# Editing a helical minibinder against a cyclophilin-like domain

The surface this binder covers is a patch of β-strands and adjoining loops, with a mix of aliphatic, polar and charged side chains. It belongs to a cyclophilin TM1367-like domain-containing protein from Thermocladium, and the sequence shown may be just one domain of that protein.

Target: MKLILKFKDGTMVEVKVETSSSPVTVSKLIAAAPLNSSMIRAGPEAIIPLDLGVGPETFRTFARRGEVIYIPKSKQLIIAINNVDLGDRVNPIGFLLGDPDKLRPGPITIQRGD

Starting binder, 87 residues: MSEKELKEKEAEREIRKLIRELAALGHLAQQGEIELKDALPLAEKIYSKMKEAIDVLRSIGVEVSKDYIELLEAAEEFGEILREKLQ

Modelled complex:
Amino acid sequence: MKLILKFKDGTMVEVKVETSSSPVTVSKLIAAAPLNSSMIRAGPEAIIPLDLGVGPETFRTFARRGEVIYIPKSKQLIIAINNVDLGDRVNPIGFLLGDPDKLRPGPITIQRGD
Amino acid sequence: MSEKELKEKEAEREIRKLIRELAALGHLAQQGEIELKDALPLAEKIYSKMKEAIDVLRSIGVEVSKDYIELLEAAEEFGEILREKLQ
Repeated sequence: MKLILKFKDGTMVEVKVETSSSPVTVSKLIAAAPLNSSMIRAGPEAIIPLDLGVGPETFRTFARRGEVIYIPKSKQLIIAINNVDLGDRVNPIGFLLGDPDKLRPGPITIQRGD
Repeated sequence: MSEKELKEKEAEREIRKLIRELAALGHLAQQGEIELKDALPLAEKIYSKMKEAIDVLRSIGVEVSKDYIELLEAAEEFGEILREKLQ
């Protein structure tokens, strides 16, 4: 299963979705797509506000470069630009297929891939 | 890990948490899902806490990321916009 992140400039980046760690979060995210949000870069984090109405599904608090995770407490999807300790419990979603350094701040659409 | 390194990591993590809170607040305000009168005190609290955490980094001699400075300024501007709309 793949999701597509579409940036304002037309660039698309794919996310390989993995359901084993956070099945409720993944299900809600897929059901919510297509959706619009925005991306903000803050050091090792690309932040996408998104309320999925889910609670924590793991005890993990970190992400590795290229991982896509959801933070229930702050209601954001996060893409790790570099390895990072988020300080909050995360729900892993999957992995970016591509270079995290090419993520662009600003408007973003999240949609289902094939 | 030294005491300085621990303080640095904790302050940067706090700044990032506050940035996430600011992004969430901006999104809610943009969607009309929070009243501006309720958003203003939250924006002011976020700015104050970000400034404090940045001051901690400065007090221990750590160069503060340009991203964090720009987002502190964005928090201040957001508060100013909200105050202006509520007058």

All structures and changes in binding described here come from computation, with nothing measured. Each candidate is made from the running best and compared with it. The starting design is the first running best, and it has no reliably predicted position on the target.

## Arg13→Tyr/Lys17→Tyr

Arg13→Tyr/Lys17→Tyr is disfavored by the calculation. The binder's first helix trades two flexible, positive side chains for aromatic rings. Neither version docks convincingly, so the loss cannot be traced to any contact, and the starting design stays.

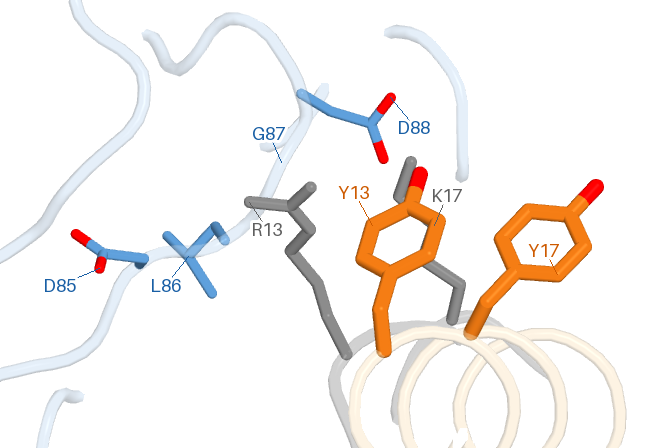
Arg13→Tyr/Lys17→Tyr near target Asp85, Leu86, Gly87 and Asp88, with old side chains gray, new ones orange and target residues blue. These views use one predicted model apiece and draw its polar contacts as dashes; the text counts only contacts that most of the models share.

## Arg20→Tyr

With Arg20→Tyr, the candidate is expected to be a weaker binder. This also removes a positive charge from helix 1, but the placement remains too uncertain to say what that costs. The edit is dropped.

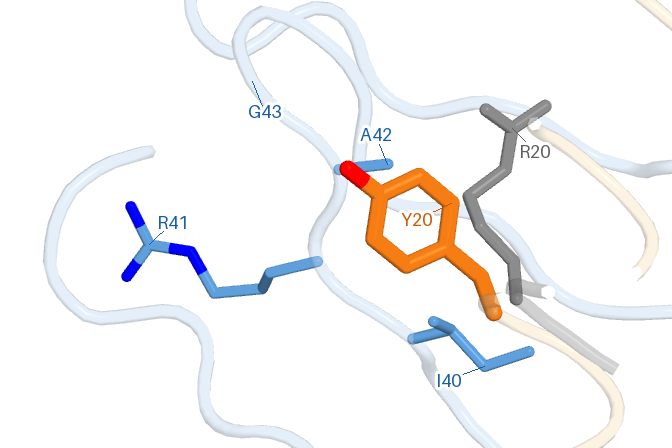
Arg20→Tyr near target Ile40, Arg41, Ala42 and Gly43, with the old binder laid onto the new pose.

## Glu76→Lys

Glu76→Lys leaves the score about level. Reversing this charge on the binder's third helix produces no dependable pose and no contacts to interpret, so the glutamate stays.

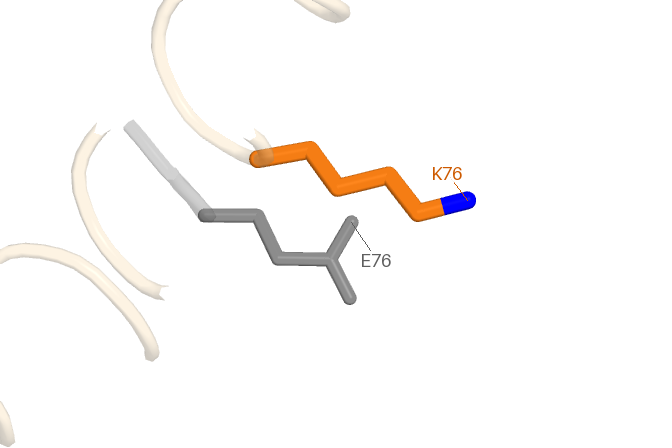
Glu76→Lys on the binder, with no target residue close enough to draw.

## Ala23→Pro

Ala23→Pro is predicted to destabilize the complex. Proline lacks the backbone NH that a helix needs for hydrogen bonding, so it may distort helix 1. That is an inference from general chemistry, since the docking is still unresolved. Alanine is retained.

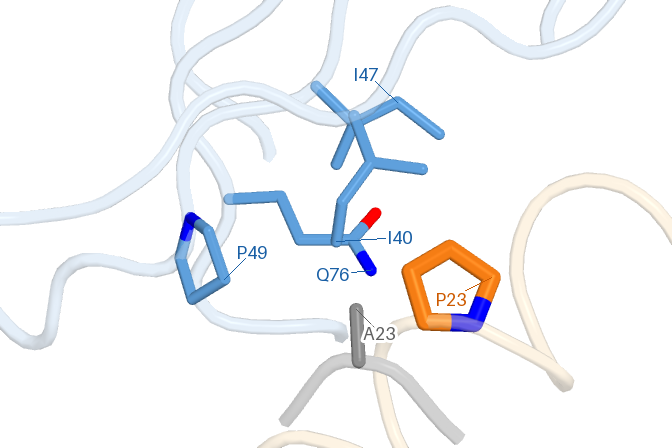
Ala23→Pro beside target Ile40, Ile47, Pro49 and Gln76.

## Ile19→Trp/Leu71→Asn

The calculation favors Ile19→Trp/Leu71→Asn, which becomes the running best. The binder now has a pose worth reading. Its Trp19, on helix 1, grazes a nonpolar patch formed by target Ile40, Ala42 and Ile47, while its Asn71, on helix 3, makes no consistent contact. These light touches explain little, and this comparison cannot divide the credit between the edits.

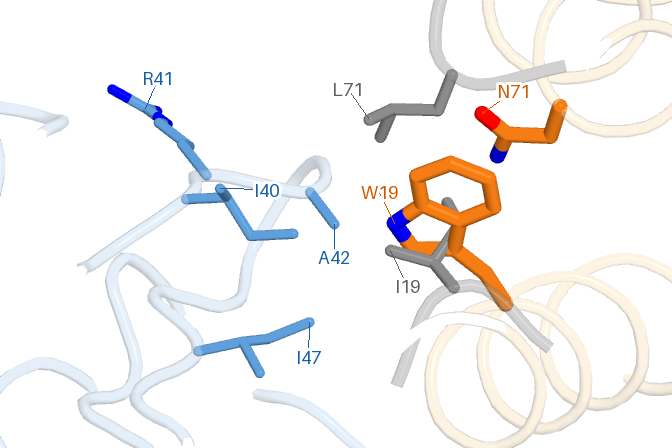
Ile19→Trp/Leu71→Asn with target Ile40, Arg41, Ala42 and Ile47.

## Arg13→Ile/Glu21→Asp

Arg13→Ile/Glu21→Asp is superior by the score, and both helix 1 edits carry forward. Binder Arg13 lies against target Asp85 and Gly87 and forms a salt bridge with Asp85. Isoleucine keeps only the packing against Asp85, and binder Lys9 takes over the salt bridge.

Shortening binder Glu21 to aspartate ends a faint contact with target Lys73, and binder Lys17 loses its bridge to target Asp88. With so much given up, the contacts offer no clear reason for the gain.

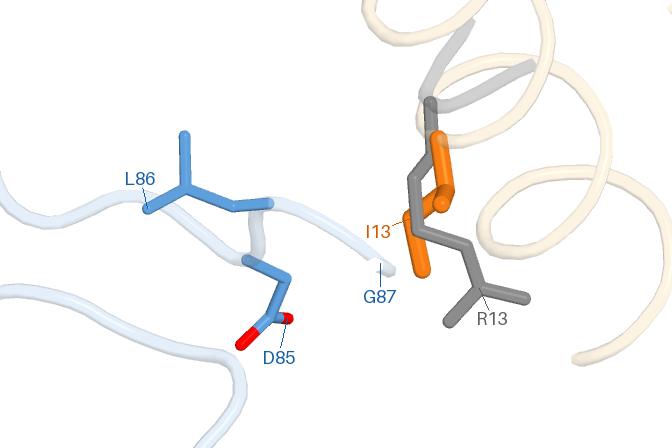
Arg13→Ile beside target Asp85, Leu86 and Gly87.

## Ala24→Ser

Ala24→Ser comes out inferior by the score and is set aside. The alanine, on helix 1, just brushes target Ser74 and Gln76, whereas serine hydrogen-bonds to the backbone of Ser74. A hydroxyl gives up water to enter an interface, and this bond may not repay that cost.

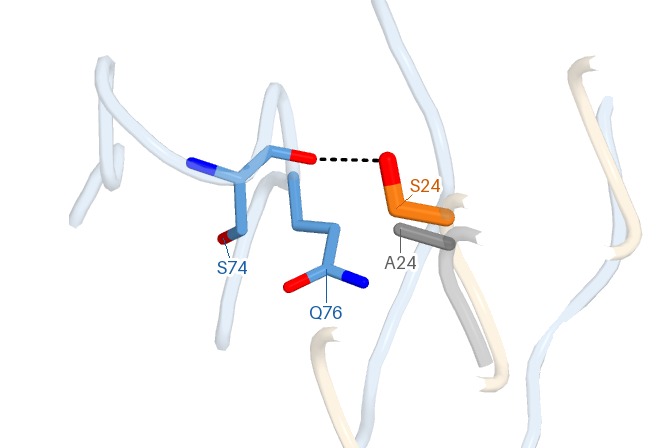
Ala24→Ser next to target Ser74 and Gln76.

## Arg20→Asn

Arg20→Asn is neither favored nor disfavored by the calculation. Binder Arg20 forms salt bridges with target Glu45 and Asp88, rests against Ile71 and Leu86, and makes hydrogen bonds involving the backbone with Gln76 and Leu86. The short, neutral asparagine holds none of these, and the binder docks differently.

The tie therefore compares different poses and does not show that asparagine can do the arginine's job. Arg20 stays.

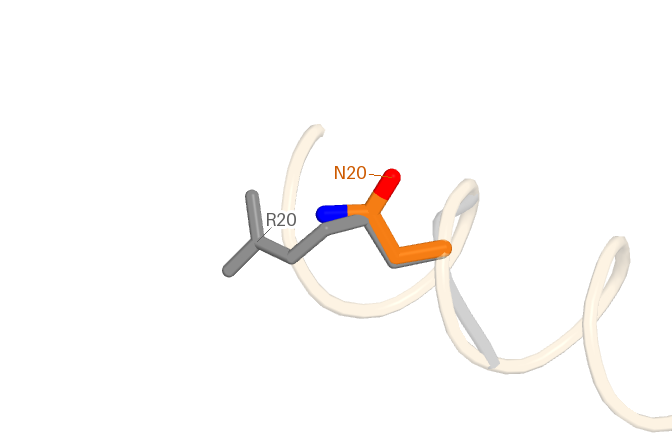
Arg20→Asn with the old binder laid onto the new pose and no target residue close enough to draw.

## Trp19→Ile

Trp19→Ile is predicted to stabilize the complex and is kept. Both side chains sit against target Ala42, so the differences lie nearby. Binder Lys9 gains packing with target Asp85, binder Arg16 shifts from target Val84 to Glu45, and binder Arg20 shifts its packing from target Leu86 to Ile47. Binder Lys17 also stops crowding the like charge of target Lys73.

The smaller side chain may let helix 1 seat better. Restoring the original isoleucine also suggests that Leu71→Asn was the useful half of the earlier pair, although it is never tested alone on the starting design.

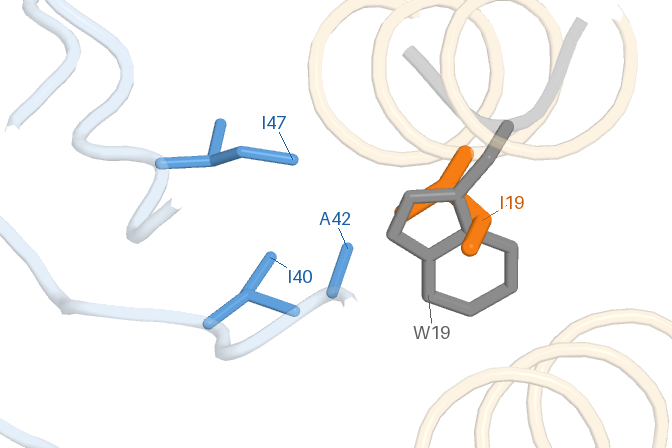
Trp19→Ile facing target Ile40, Ala42 and Ile47.

## Ala24→Ser with Ile19 in place

On this background, Ala24→Ser is expected to give a stronger binder, and it joins the running best. Alanine again only skims target Ser74 and Gln76, but serine now hydrogen-bonds to Gln76. Binder Arg16 regains target Val84, and binder Lys17 replaces Arg20 as the partner of target Asp88. Binder Asp67 loses its packing and salt bridge with target Arg41.

The two serine candidates differ only at binder position 19. Plausibly, that residue affects how the helix sits and thus which partner the hydroxyl can reach.

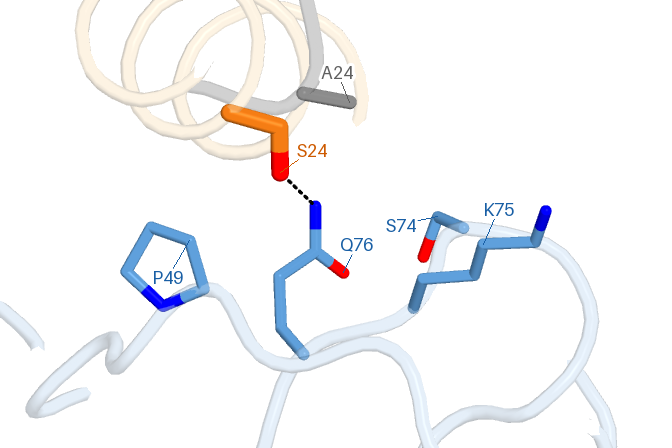
Ala24→Ser among target Pro49, Ser74, Lys75 and Gln76.

## Gln30→His

The calculation disfavors Gln30→His, so glutamine remains. Neither residue makes lasting contact with the target from this spot late in helix 1, and binder Arg20 even recovers its salt bridge to target Asp88. The contacts leave this result unexplained.

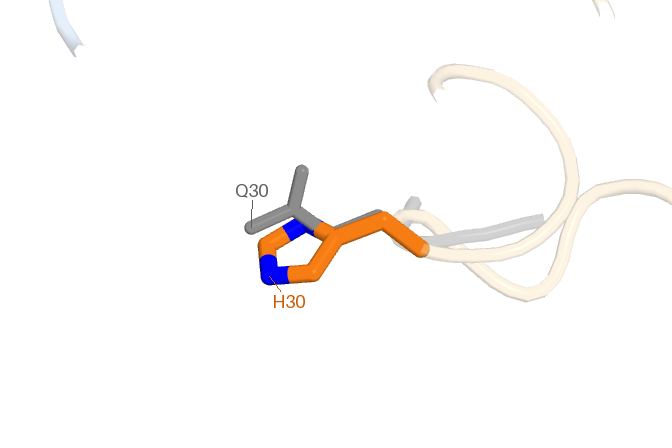
Gln30→His on the binder, with no target residue close enough to draw.

## His27→Ile

His27→Ile is expected to make a much weaker binder and is discarded. Histidine, on helix 1, lies against both Ser37 and Pro49 of the target, while isoleucine keeps only Pro49. A flat, polar ring probably suits a surface that combines a hydroxyl and a proline better than a branched hydrocarbon does.

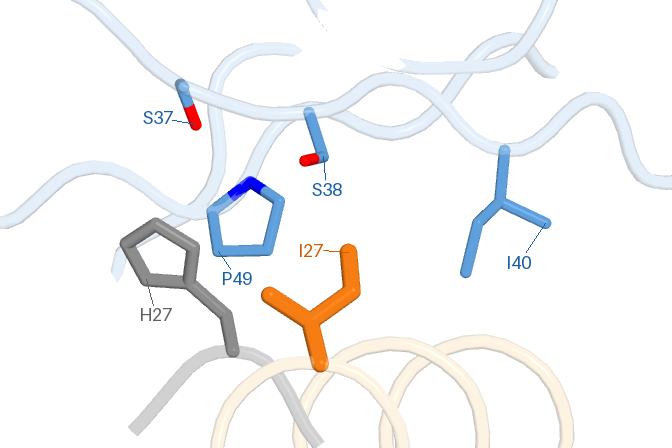
His27→Ile near target Ser37, Ser38, Ile40 and Pro49.

## Lys17→Arg

Lys17→Arg is favored by the calculation and carries forward. Arginine preserves the lysine's salt bridge to target Asp88 and its hydrogen bond to the Gly87 backbone, though not its packing against Gly87. Binder Arg20 now bridges to Asp88 as well, while binder Ile13 and Arg16 lose their packing and hydrogen bond, respectively, with target Asp85.

The broad guanidinium group may serve a carboxylate and a backbone carbonyl together more easily than lysine's amine can.

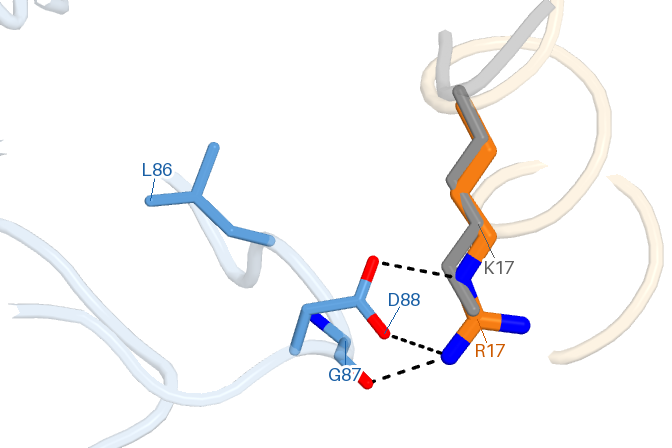
Lys17→Arg beside target Leu86, Gly87 and Asp88.

## Lys9→Ala/Ala23→Ile

Lys9→Ala/Ala23→Ile is predicted to destabilize the complex severely, and neither edit is kept. Alanine at binder position 9 forfeits the salt bridge to target Asp85. At position 23, isoleucine extends the alanine's contact with target Ile40 to include Ile47 and Pro49.

Binder Ile13 and Arg16 regain Asp85, but binder Arg20 loses its packing with Ile47, and binder Arg17 loses its bond to target Gly87 and approaches the positive target Lys73. Extra bulk may displace the helix, the missing charge may matter, or both.

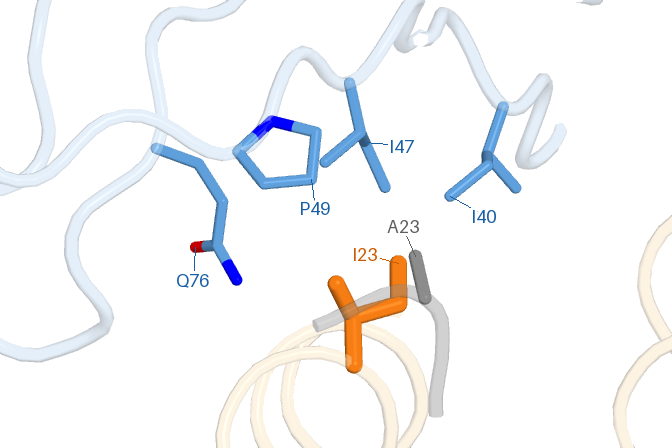
Ala23→Ile against target Ile40, Ile47, Pro49 and Gln76.

## Ile13→Ala/Glu35→Ala

Ile13→Ala/Glu35→Ala is predicted to leave binding about unchanged, so the running best stands. Binder position 13 loses its contact with target Gly87, and position 35, in a binder loop, has no steady partner either way.

Binder Arg17 and Arg20 both let go of target Asp88, and Arg17 also releases the Gly87 backbone. In exchange, binder Ile19 settles against target Ala42 and Ile47, and binder Ser24 bonds to the target's Ser74 backbone. These changes may roughly cancel.

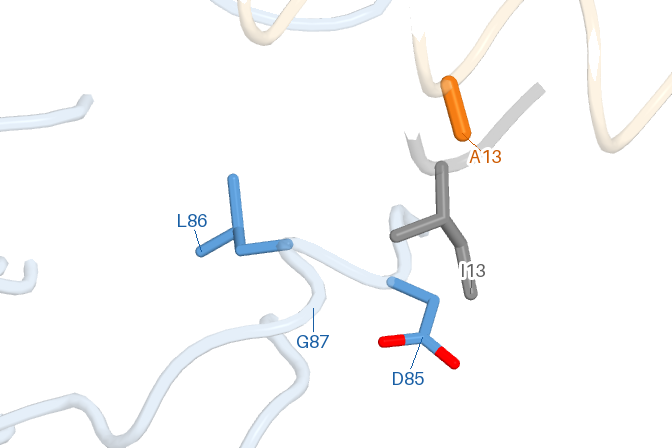
Ile13→Ala near target Asp85, Leu86 and Gly87.

## Arg16→Lys/Arg17→Glu

Arg16→Lys/Arg17→Glu is far inferior by the score and goes no further. Binder Arg16 had been resting on target Pro44, with Arg17 holding the target's Gly87 backbone and Asp88. Neither replacement keeps a stable contact, and the binder moves to another pose. Repulsion between the new glutamate and Asp88 is a reasonable suspect, but the lysine's share is not isolated.

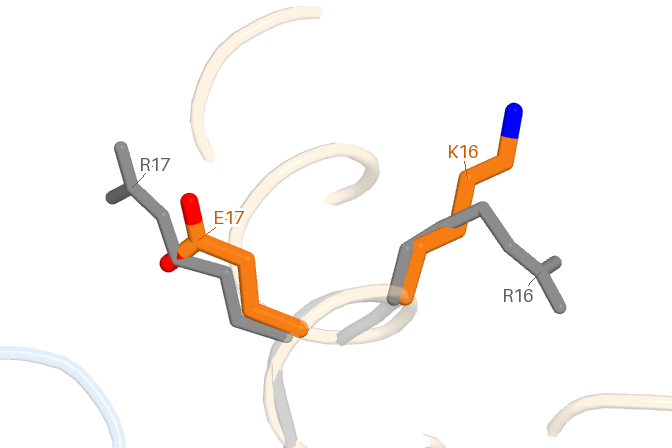
Arg16→Lys/Arg17→Glu with the old binder laid onto the new pose and no target residue close enough to draw.

## Ile13→Tyr/Arg20→Thr

Ile13→Tyr/Arg20→Thr is expected to weaken binding, so both edits are dropped. Tyrosine loses the isoleucine's contact with target Gly87. Threonine loses the arginine's whole network, including salt bridges to target Glu45 and Asp88 and packing against Ile47, Ile71 and Gln76.

The pose changes, as it does with asparagine at binder position 20. This suggests that Arg20 helps define the docking mode, though the drop in predicted binding could come from either edit.

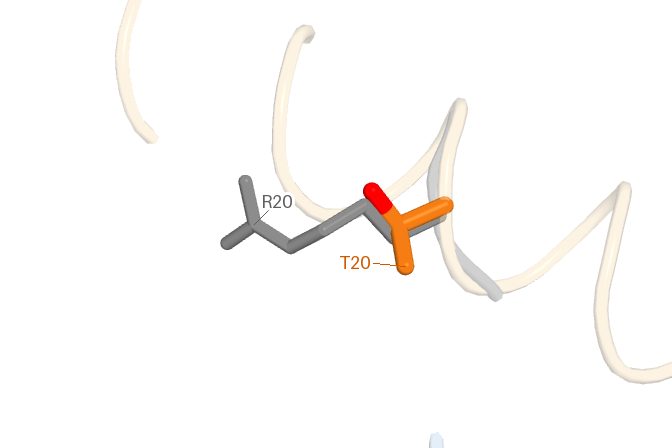
Ile13→Tyr/Arg20→Thr shown at Arg20→Thr, with the old binder laid onto the new pose and no target residue close enough to draw.

## Leu22→Phe

The calculation favors Leu22→Phe, making it the running best. Neither side chain has a steady target contact, yet other helix 1 residues gain some. Binder Lys9 packs against target Asp85, binder Arg16 bonds to that residue's backbone, and binder Ile19 meets target Ala42. The effect appears indirect, perhaps because the ring adjusts packing within the binder.

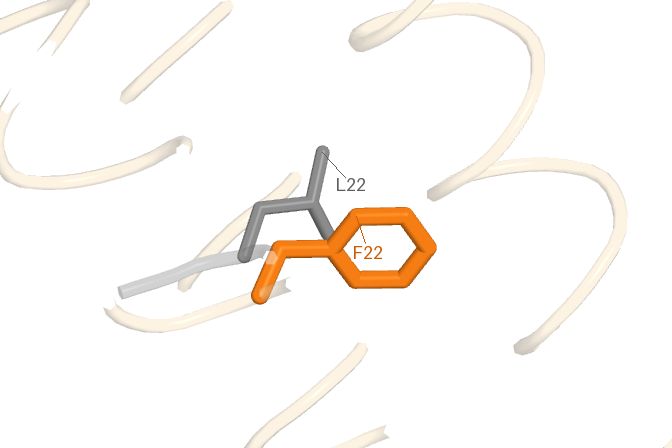
Leu22→Phe on the binder, with no target residue close enough to draw.

## What this target wants from a binder

The Leu22→Phe candidate is the best overall. It carries Arg13→Ile/Lys17→Arg/Glu21→Asp/Leu22→Phe/Ala24→Ser/Leu71→Asn, has a confidently modelled interface, and is expected to be a much stronger binder than the start.

Final binder: MSEKELKEKEAEIEIRRLIRDFASLGHLAQQGEIELKDALPLAEKIYSKMKEAIDVLRSIGVEVSKDYIENLEAAEEFGEILREKLQ

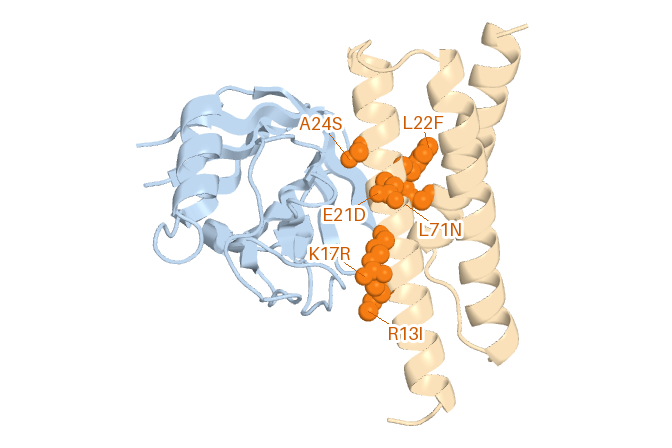
The final complex, with the target pale blue, the binder pale orange and side chains that differ from the start as orange spheres.

The predictions favor long, positive side chains along helix 1, facing the target's acidic residues. Binder Lys9 pairs with Asp85, Arg16 with Glu45, and Arg17 with Asp88. Binder Arg20 bridges both Glu45 and Asp88 while lying against target Ile47, Ile71, Gln76 and Ile78. The arginines also hydrogen-bond to the backbone of the target's loop from Asp85 to Gly87.

Farther along the helix, the predictions favor a compact fit. Binder Ile19 covers target Ala42 and Ile47, and the small Ala23 meets target Ile40. Binder Ser24 offers a hydroxyl to target Gln76, a benefit seen with Ile19 but not Trp19, and the ring of binder His27 spans target Ser37 and Pro49. Phenylalanine is preferred just behind this face, at position 22.

Helix 3 adds support, with binder Asp67 and Tyr68 against target Ala42, and Asp67 and Asn71 bonding to the backbones of target Gly43 and Arg41, respectively.

The calculations argue against tryptophan at binder position 19, proline at 23, isoleucine at 27 and histidine at 30. Replacing Arg20 never helps in these candidates. A negative charge at 17, loss of the charge at 9 and extra bulk at 23 also look risky, although each is tested only alongside another edit.